# Reshaping a minibinder against a peptidase M48 protein

Our target is a peptidase M48 domain-containing protein from Bacillaceae.

Target sequence: MTKKRFDLTIELPNREEDKRPWYEEVVQDAQERISIFAKNHHWDEHVTTPLVKKVHVFDSKEQFDDKVKEALDVDPEVELPLTVSGIVINGTLTVVTPEIYAANYKAGQEERAYEKLLAHEMAHELHIRILHGEEDLMGPRWFFEGFALYAANQFSETTLNLTDENIQEIVTSDKSVTYAYYRLLMDELLRHINLNEAVEHAKKADFEDKVKNVLKV

Starting minibinder: MRTREERIEELEALAEELEKIPKKGKSEELKALERLLRRRASELYRNNPRRAGLILLKKQGNAIKAGNKEREAFLKEIYEELMGVREEEEQ

Here is the predicted structure of the unmutated complex.
Amino acid sequence: MTKKRFDLTIELPNREEDKRPWYEEVVQDAQERISIFAKNHHWDEHVTTPLVKKVHVFDSKEQFDDKVKEALDVDPEVELPLTVSGIVINGTLTVVTPEIYAANYKAGQEERAYEKLLAHEMAHELHIRILHGEEDLMGPRWFFEGFALYAANQFSETTLNLTDENIQEIVTSDKSVTYAYYRLLMDELLRHINLNEAVEHAKKADFEDKVKNVLKV
Amino acid sequence: MRTREERIEELEALAEELEKIPKKGKSEELKALERLLRRRASELYRNNPRRAGLILLKKQGNAIKAGNKEREAFLKEIYEELMGVREEEEQ
């Protein structure tokens, strides 16, 4: 298996231009992480082209939020959560700097955190490609976020413990939880079925019942 | 069984009903409607949270333009419950 380096555009704010070689490397590392992941799961047809066309880095959370809202045609007065740090819109991965990410979210302090952030967003694009563009079939939030967390290997060293009550609450409830629980739930599910099966089951209306049965909850 | 598109349309309709609510305090009927909207939004989000999230952001914008602070706060709360990224573990 040969590494593939893609030609893609990186737009940096002026203050970050002296770090351009680092950004170029971390973006390629993120793409490579997801490319290896896809090949290991027999999805290599979906990583023959770059998962994003452009990375656009912001050194201001306010300017990042403004750009995201502009791209999504959302009123500029709407407030986005502080923890929103990256998103892919129309092939552009819009993202804050590593310093802003680490300041706004403790996951930003993990080893290789910024590479994993970029990979997380690229993994959503991989997931959509697997589904032939049908985002409606990605499954519930815990699953499509869990897919991206697993693919990017985020929260692999979490000290949280997943209980049966946590599993039941996540699978059947609308309550927001720490993303580390989504990663742990994904890990637990994958001890019982492979990821390709999980992606196919997540497309179906009975996915919640399937998960409960597999996890005996 | 309703399709995901039909469920998104239902969320939009419920959100539009909330736009008609007066700016002043809440009655018990309004509280009941808000609980129903949360339940429906949660069901929808389990099936298509990315599209539903965008709808909620756009409806927040509509509430801002209308000066409806109660509706804005309600829609923001639902959005953050369903699409927010949480900090690491709680004590």

Every structure and outcome we discuss is a computed prediction, with no experiment behind it.

## Round 1: L54I+I64T+K65S

We begin with L54I+I64T+K65S, and the predicted effect is a looser hold on the target. In binder helix 3, a leucine becomes its isomer, while an isoleucine and a lysine become small polar residues. Neither design can be placed reliably on the target, so we have no contacts to explain the result. The starting design remains the running best.

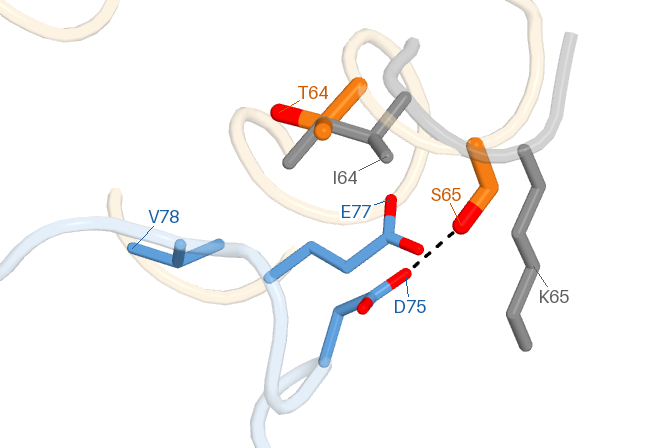
I64T and K65S are shown near target D75, E77 and V78, with old side chains in gray, new ones in orange and target residues in blue. Each close-up shows one of several predicted models, with close polar atoms joined by dashes; the discussion ignores those that don't recur across predictions.

## Round 2: N48H+K76E+E87K

N48H+K76E+E87K is predicted to be unfavorable for binding. It puts a histidine in a binder loop and reverses charges in helices 4 and 5. The binding geometry is again uncertain before and after, so we cannot blame any one substitution. We keep the starting design.

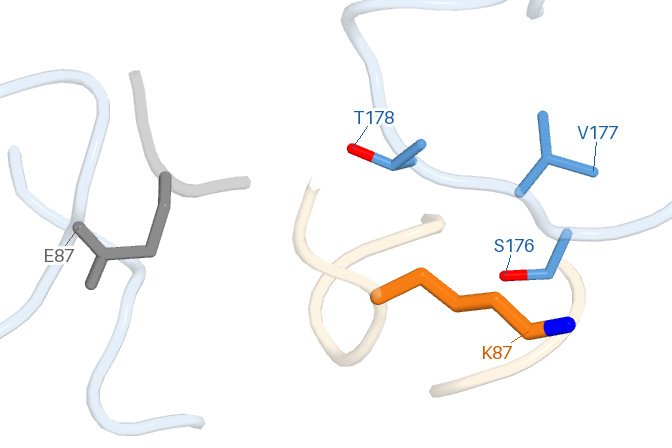
E87K is shown with target S176, V177 and T178, the old binder overlaid on the new pose.

## Round 3: E72Y

With E72Y, the binder is expected to bind more avidly. We now have a credible pose, in which the new tyrosine on helix 4 just brushes target E77, V78 and E79.

Why should such a light touch matter? Notice that this target loop is acidic. A glutamate would plausibly be repelled here, so the gain may owe as much to removing a negative charge as to adding a ring. E72Y enters the running best.

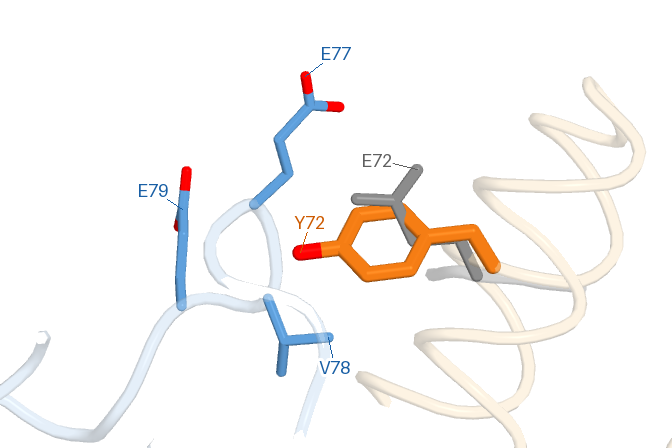
E72Y is shown beside target E77, V78 and E79.

## Round 4: Y79W+E81I+V85L

If Y79W+E81I+V85L were made, the prediction is that binding would be severely compromised. In the running best, binder Y79 rests on target P81, binder V85 lies against target Y105 and Y179, and binder E81 grazes target D174, K175 and S176. The variant loses its reliable pose.

Tryptophan and leucine both add bulk where the binder already packs, so crowding is a reasonable guess, although we cannot separate it from the loss of the glutamate. We carry none of these forward.

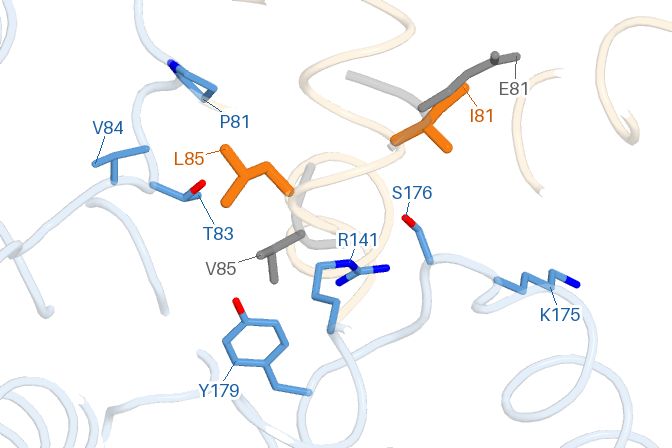
V85L and E81I are shown among target P81, T83, V84, R141, K175, S176 and Y179.

## Round 5: R4M+R7Q+Y45F

Modelling R4M+R7Q+Y45F suggests better binding to the target. Binder Y45 has no lasting contact, whereas F45 settles against target R141. Binder position 4 trades a salt bridge with target D136 for a faint touch, and position 7 has no stable partner in either form. Elsewhere, binder V85 stops packing against target Y105.

An aromatic ring can lie well along an arginine, which makes F45 an appealing explanation, but this round does not isolate it. All three substitutions join the running best.

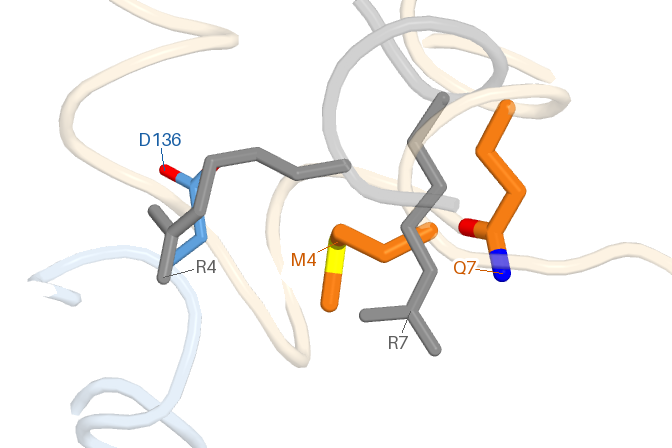
R4M and R7Q are shown with target D136, the old binder overlaid on the new pose.

## Round 6: R46I

The change is R46I, and the computed hold on the target is looser. Binder R46, in helix 2, lies against target T172 and D174 and forms a salt bridge with target E208. Isoleucine keeps the D174 contact and gains a backbone-to-backbone hydrogen bond with target R141, but loses T172 and E208.

The likely lesson is that this position benefits from reach and a positive charge, and isoleucine offers neither. R46 stays.

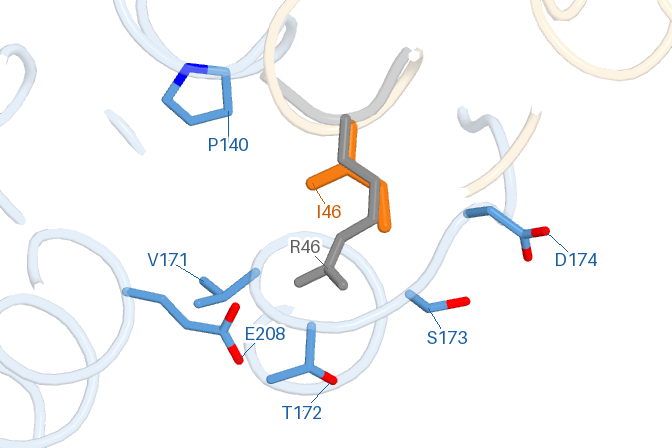
R46I is shown with target P140, V171, T172, S173, D174 and E208.

## Round 7: L57K

L57K is predicted to be strongly unfavorable for binding. Binder L57, in helix 3, nestles against target V74 and L80, and with lysine there the binder has no dependable placement. Both target residues are hydrophobic, so a lysine would probably have to shed water without finding a partner for its charge. We keep the leucine.

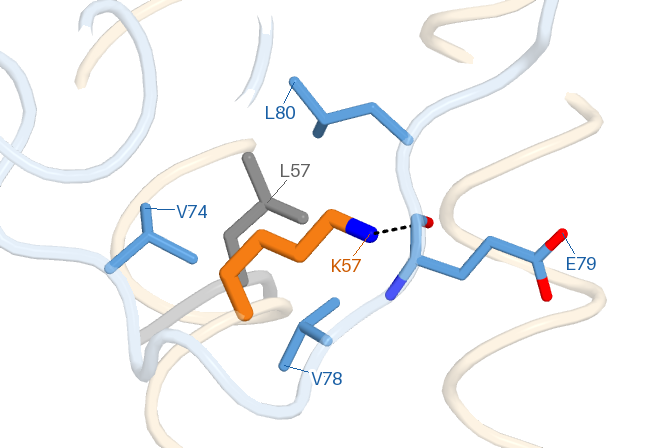
L57K is shown with target V74, V78, E79 and L80.

## Round 8: L54F

With L54F, the binder is expected to bind far less avidly. Binder L54 sits against target L72, while phenylalanine only skims it. One helical turn away, binder K58 exchanges its packing on target D73 for a salt bridge and a hydrogen bond to that residue's backbone.

Those new polar contacts do not rescue the design. Since both leucine and phenylalanine are hydrophobic, we can infer that shape matters here, with the rigid ring fitting less well. L54 stays.

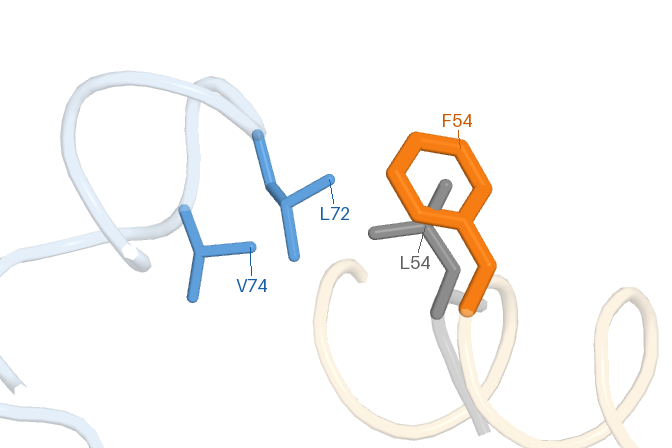
L54F is shown beside target L72 and V74.

## Round 9: R46K+L54A+I64L+E88D

If we made R46K+L54A+I64L+E88D, predicted binding would suffer badly. Binder K46 keeps the salt bridge to target E208 but loses the packing on T172 and D174. Binder A54 no longer reaches target L72, L64 still lies against target E77 and V78, and the shorter D88 hardly reaches target T178. Binder Y72 gains a hydrogen bond to the backbone of target E79, while binder K58 loses its packing on target D73.

Thinner packing in several places may explain the drop, though we cannot apportion it. The running best is unchanged.

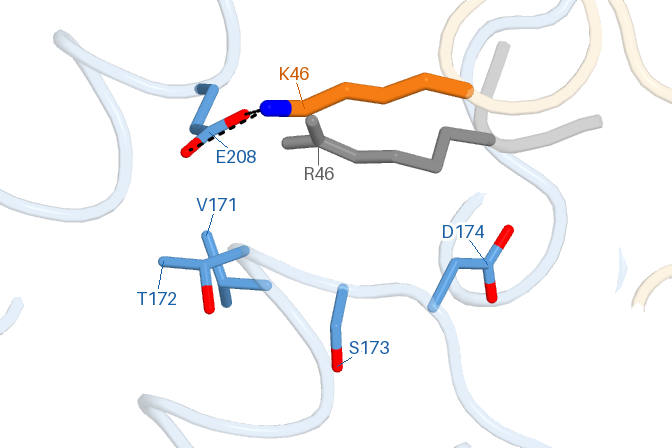
R46K is shown with target V171, T172, S173, D174 and E208.

## Round 10: N47K

Modelling N47K suggests essentially unchanged binding. Binder N47, in helix 2, makes only glancing contact with target D136, G139 and P140, and lysine likewise brushes D136 and G139. You might expect a salt bridge with the aspartate, but none appears. Opposite charges can be neighbors without pairing up. We keep N47.

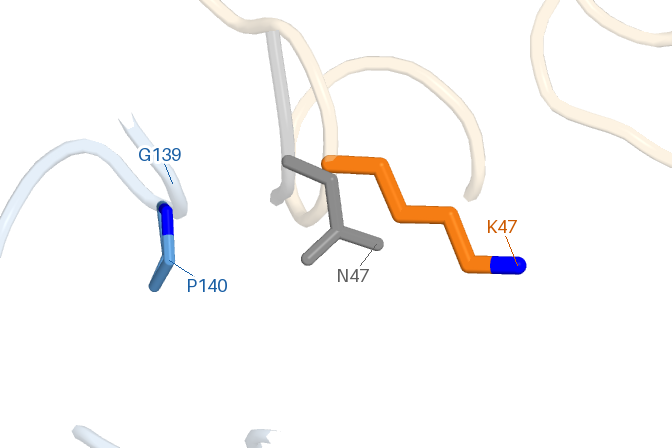
N47K is shown near target G139 and P140.

## Round 11: E87Q

Here the change is E87Q, and the predicted hold is neither appreciably tighter nor looser. Binder E87, in helix 5, leans on target K106, whereas glutamine lightly touches target S176, V177 and T178. Apparently neither the negative charge nor the K106 contact is essential. The running best retains E87.

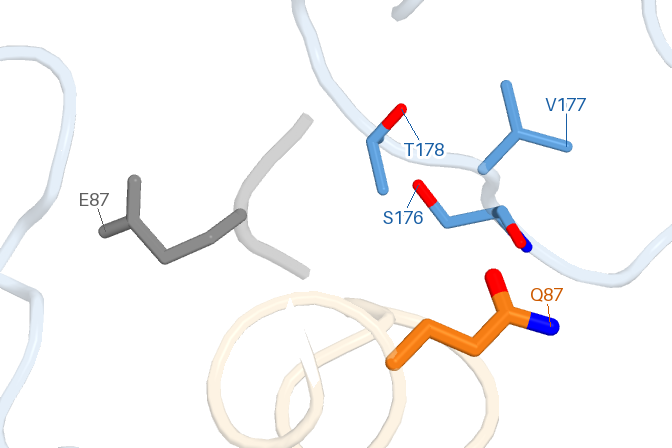
E87Q is shown with target S176, V177 and T178, the old binder overlaid on the new pose.

## Round 12: L57Y

L57Y is computed to be highly unfavorable for binding. Like leucine, the tyrosine meets target V74 and L80, and it even adds V78, so the contacts alone do not explain the loss.

Perhaps its bulk or its hydroxyl is awkward in this hydrophobic patch. Together with L57K, the result points to a preference for a nonpolar side chain of about leucine's size. L57 stays.

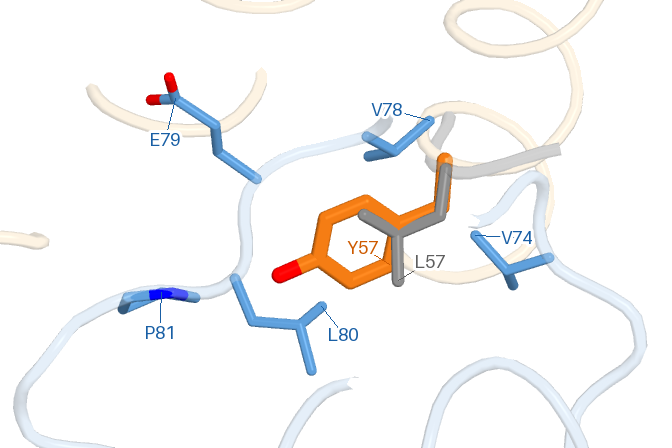
L57Y is shown with target V74, V78, E79, L80 and P81.

## Round 13: E43K

With E43K, the binder is predicted to bind less avidly. Binder E43 only grazes target D174, and lysine finds no steady partner. The other changes lie farther off: binder L54 loses its packing on target L72, binder Y72 gains a hydrogen bond to the backbone of target E79, and binder R86 comes against target S176 and V177.

The local contacts offer little explanation, although the lost leucine packing echoes rounds 8 and 9. We keep E43.

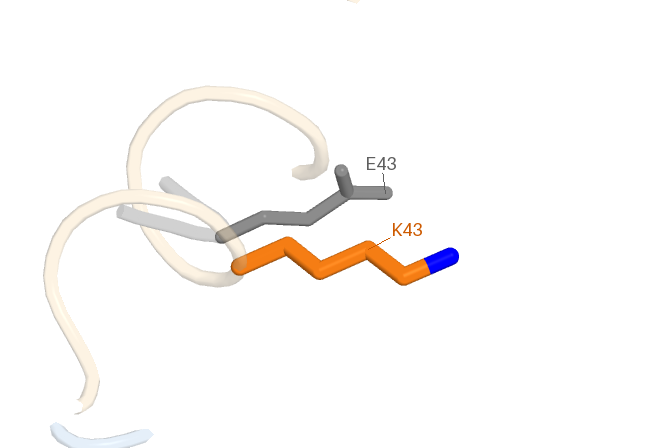
E43K is shown alone, with no target residue near enough to draw.

## Round 14: Q60L+I64Y+Y72N+E90Q

If Q60L+I64Y+Y72N+E90Q were made, we would expect greatly weakened binding. Beforehand, binder Q60 rests on target V78, binder I64 on target E77 and V78, and binder Y72 brushes the same loop. Binder E90 lightly touches target K106 and T159. Afterward, no trustworthy pose remains.

Three of these substitutions alter the surface facing one target loop and may together spoil its fit, but we cannot name a single culprit. The running best stands.

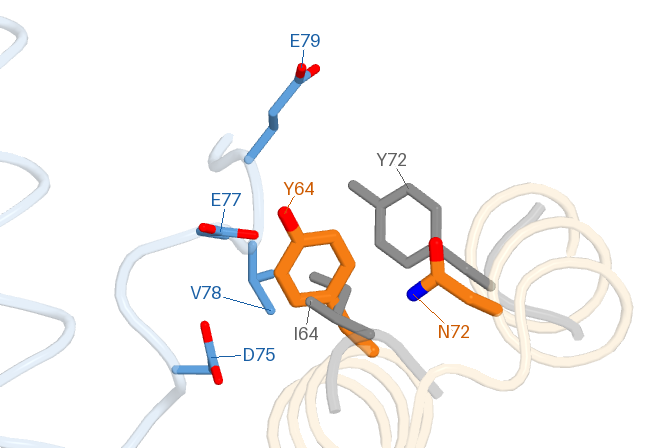
I64Y and Y72N are shown with target D75, E77, V78 and E79, the variant overlaid on the earlier design's pose.

## Round 15: E88Q

Modelling E88Q suggests better binding. Binder E88 lies against target T178, while glutamine instead hydrogen-bonds to target T83 and packs against target Y105.

This is a clean comparison, with one substitution and almost no change in size. The amide removes a charge and can donate hydrogen bonds as well as accept them, which plausibly suits these uncharged polar neighbors. E88Q joins the running best.

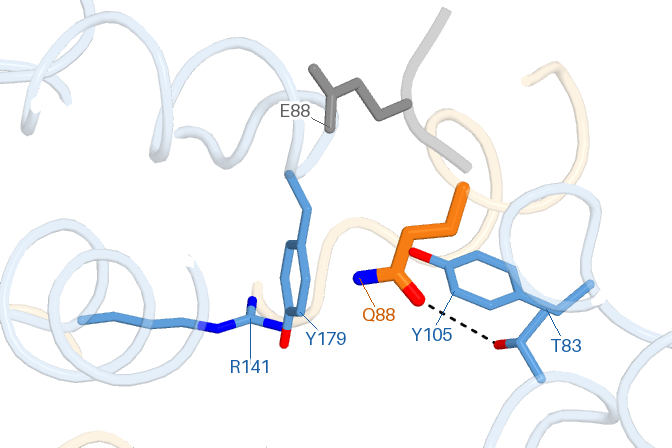
E88Q is shown with target T83, Y105, R141 and Y179, the old binder overlaid on the new pose.

## Round 16: F45Y+R46K+Y72E+Q88E

The change is F45Y+R46K+Y72E+Q88E, and the modelled hold is much looser. Binder Y45 and E72 have no stable target contacts, and binder E88 returns to target T178, giving up T83 and Y105. Binder K46 hydrogen-bonds to the backbone of target T172 but lacks arginine's contacts with D174 and E208.

The whole pose shifts. Binder S42 and L82 pick up target D174, and binder R86 bonds to the backbone of target S176, while binder K76 and Q91 lose their packing on target E79 and T178, respectively. Three substitutions undo changes we had kept, which may explain the drop, but their shares are unknown. We discard the variant.

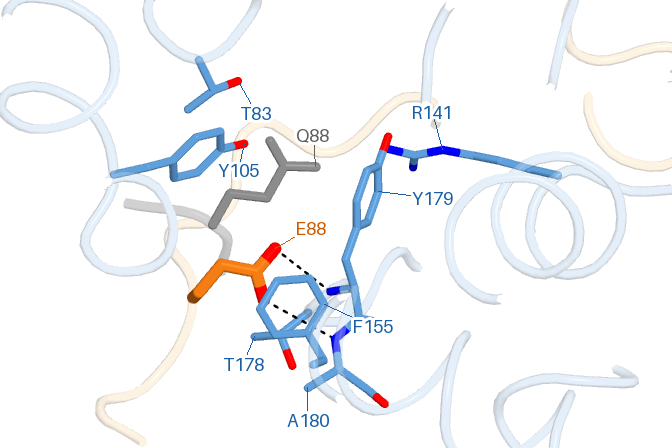
Q88E is shown among target T83, Y105, R141, F155, T178, Y179 and A180.

## Round 17: M4R+L37F+L44I+R46K

M4R+L37F+L44I+R46K is predicted to be favorable for binding. Binder M4 packs against target D136, whereas the restored arginine hydrogen-bonds to its backbone. Binder K46 gives up target D174, but keeps the salt bridge to E208 and adds a hydrogen bond to the backbone of T172. Binder positions 37 and 44 have no persistent target contact before or after.

The new hydrogen bonds may help. Remember, though, that R46K also appears in two much poorer variants and is never tested alone. We carry all four substitutions forward and credit them as a group.

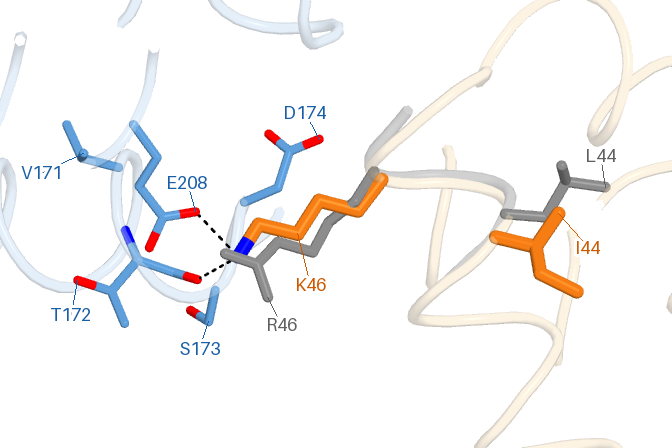
R46K and L44I are shown with target V171, T172, S173, D174 and E208.

## Round 18: R4D+I64Q+K76H+E89I

With R4D+I64Q+K76H+E89I, the binder is expected to bind much less avidly. In the running best, binder R4 bonds to the backbone of target D136, and I64 rests on target E77 and V78. Binder K76 packs and forms a salt bridge with target E79, and binder E89 skims target L82 and T83. The variant cannot be placed with confidence.

Several causes are plausible: an aspartate near an aspartate, a polar amide replacing hydrophobic packing, and a mostly neutral histidine replacing a paired lysine. We cannot tell them apart, and the running best stays.

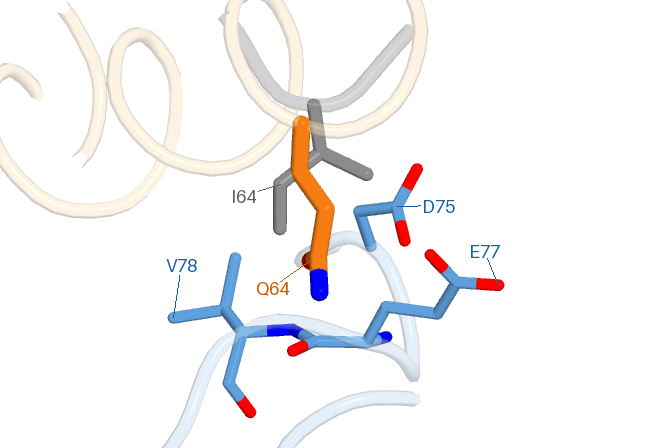
I64Q is shown with target D75, E77 and V78, the variant overlaid on the earlier design's pose.

## What this target wants from a binder

The overall best is the design from round 17, which differs from the start by R7Q+L37F+L44I+Y45F+R46K+E72Y+E88Q. It is predicted to bind far better than the start, through a confidently modelled interface.

Final design: MRTREEQIEELEALAEELEKIPKKGKSEELKALERLFRRRASEIFKNNPRRAGLILLKKQGNAIKAGNKERYAFLKEIYEELMGVREQEEQ

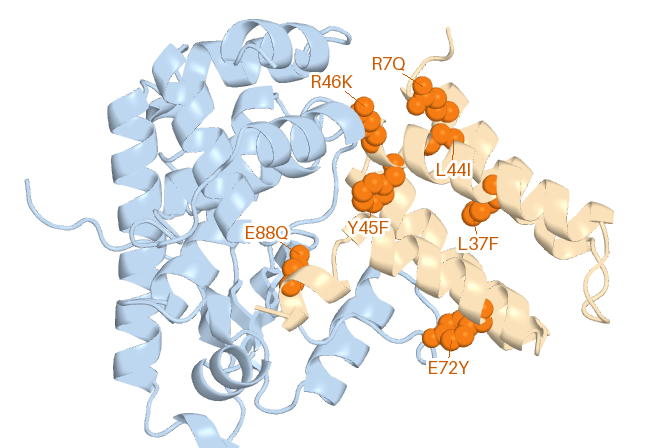
The final complex is shown with the target in pale blue, the binder in pale orange and the side chains that differ from the start as orange spheres.

So what do the predictions favor? First, they favor a well-fitted aliphatic face on binder helix 3: L54 against target L72, L57 against target V74 and L80, and I64 against target E77 and V78. The evidence is firmest for the leucines, each of which is tested alone.

Second, they favor neutral or positive side chains facing several of the target's acidic residues. Binder Y72 and K76 meet target E79, binder K46 pairs with target E208, and binder R50 and R51, which are never varied, pair with target E135 and D136.

Third, they favor a neutral amide at binder position 88, hydrogen-bonded to target T83. Phenylalanine at binder position 45, against target R141, also looks useful, although that evidence comes only from combined substitutions.

The predictions argue against a ring at binder position 54, lysine or tyrosine at 57, isoleucine at 46, lysine at 43, and glutamate at 72 or 88. Above all, they favor preserving the leucine packing while tuning charge and hydrogen bonding around it.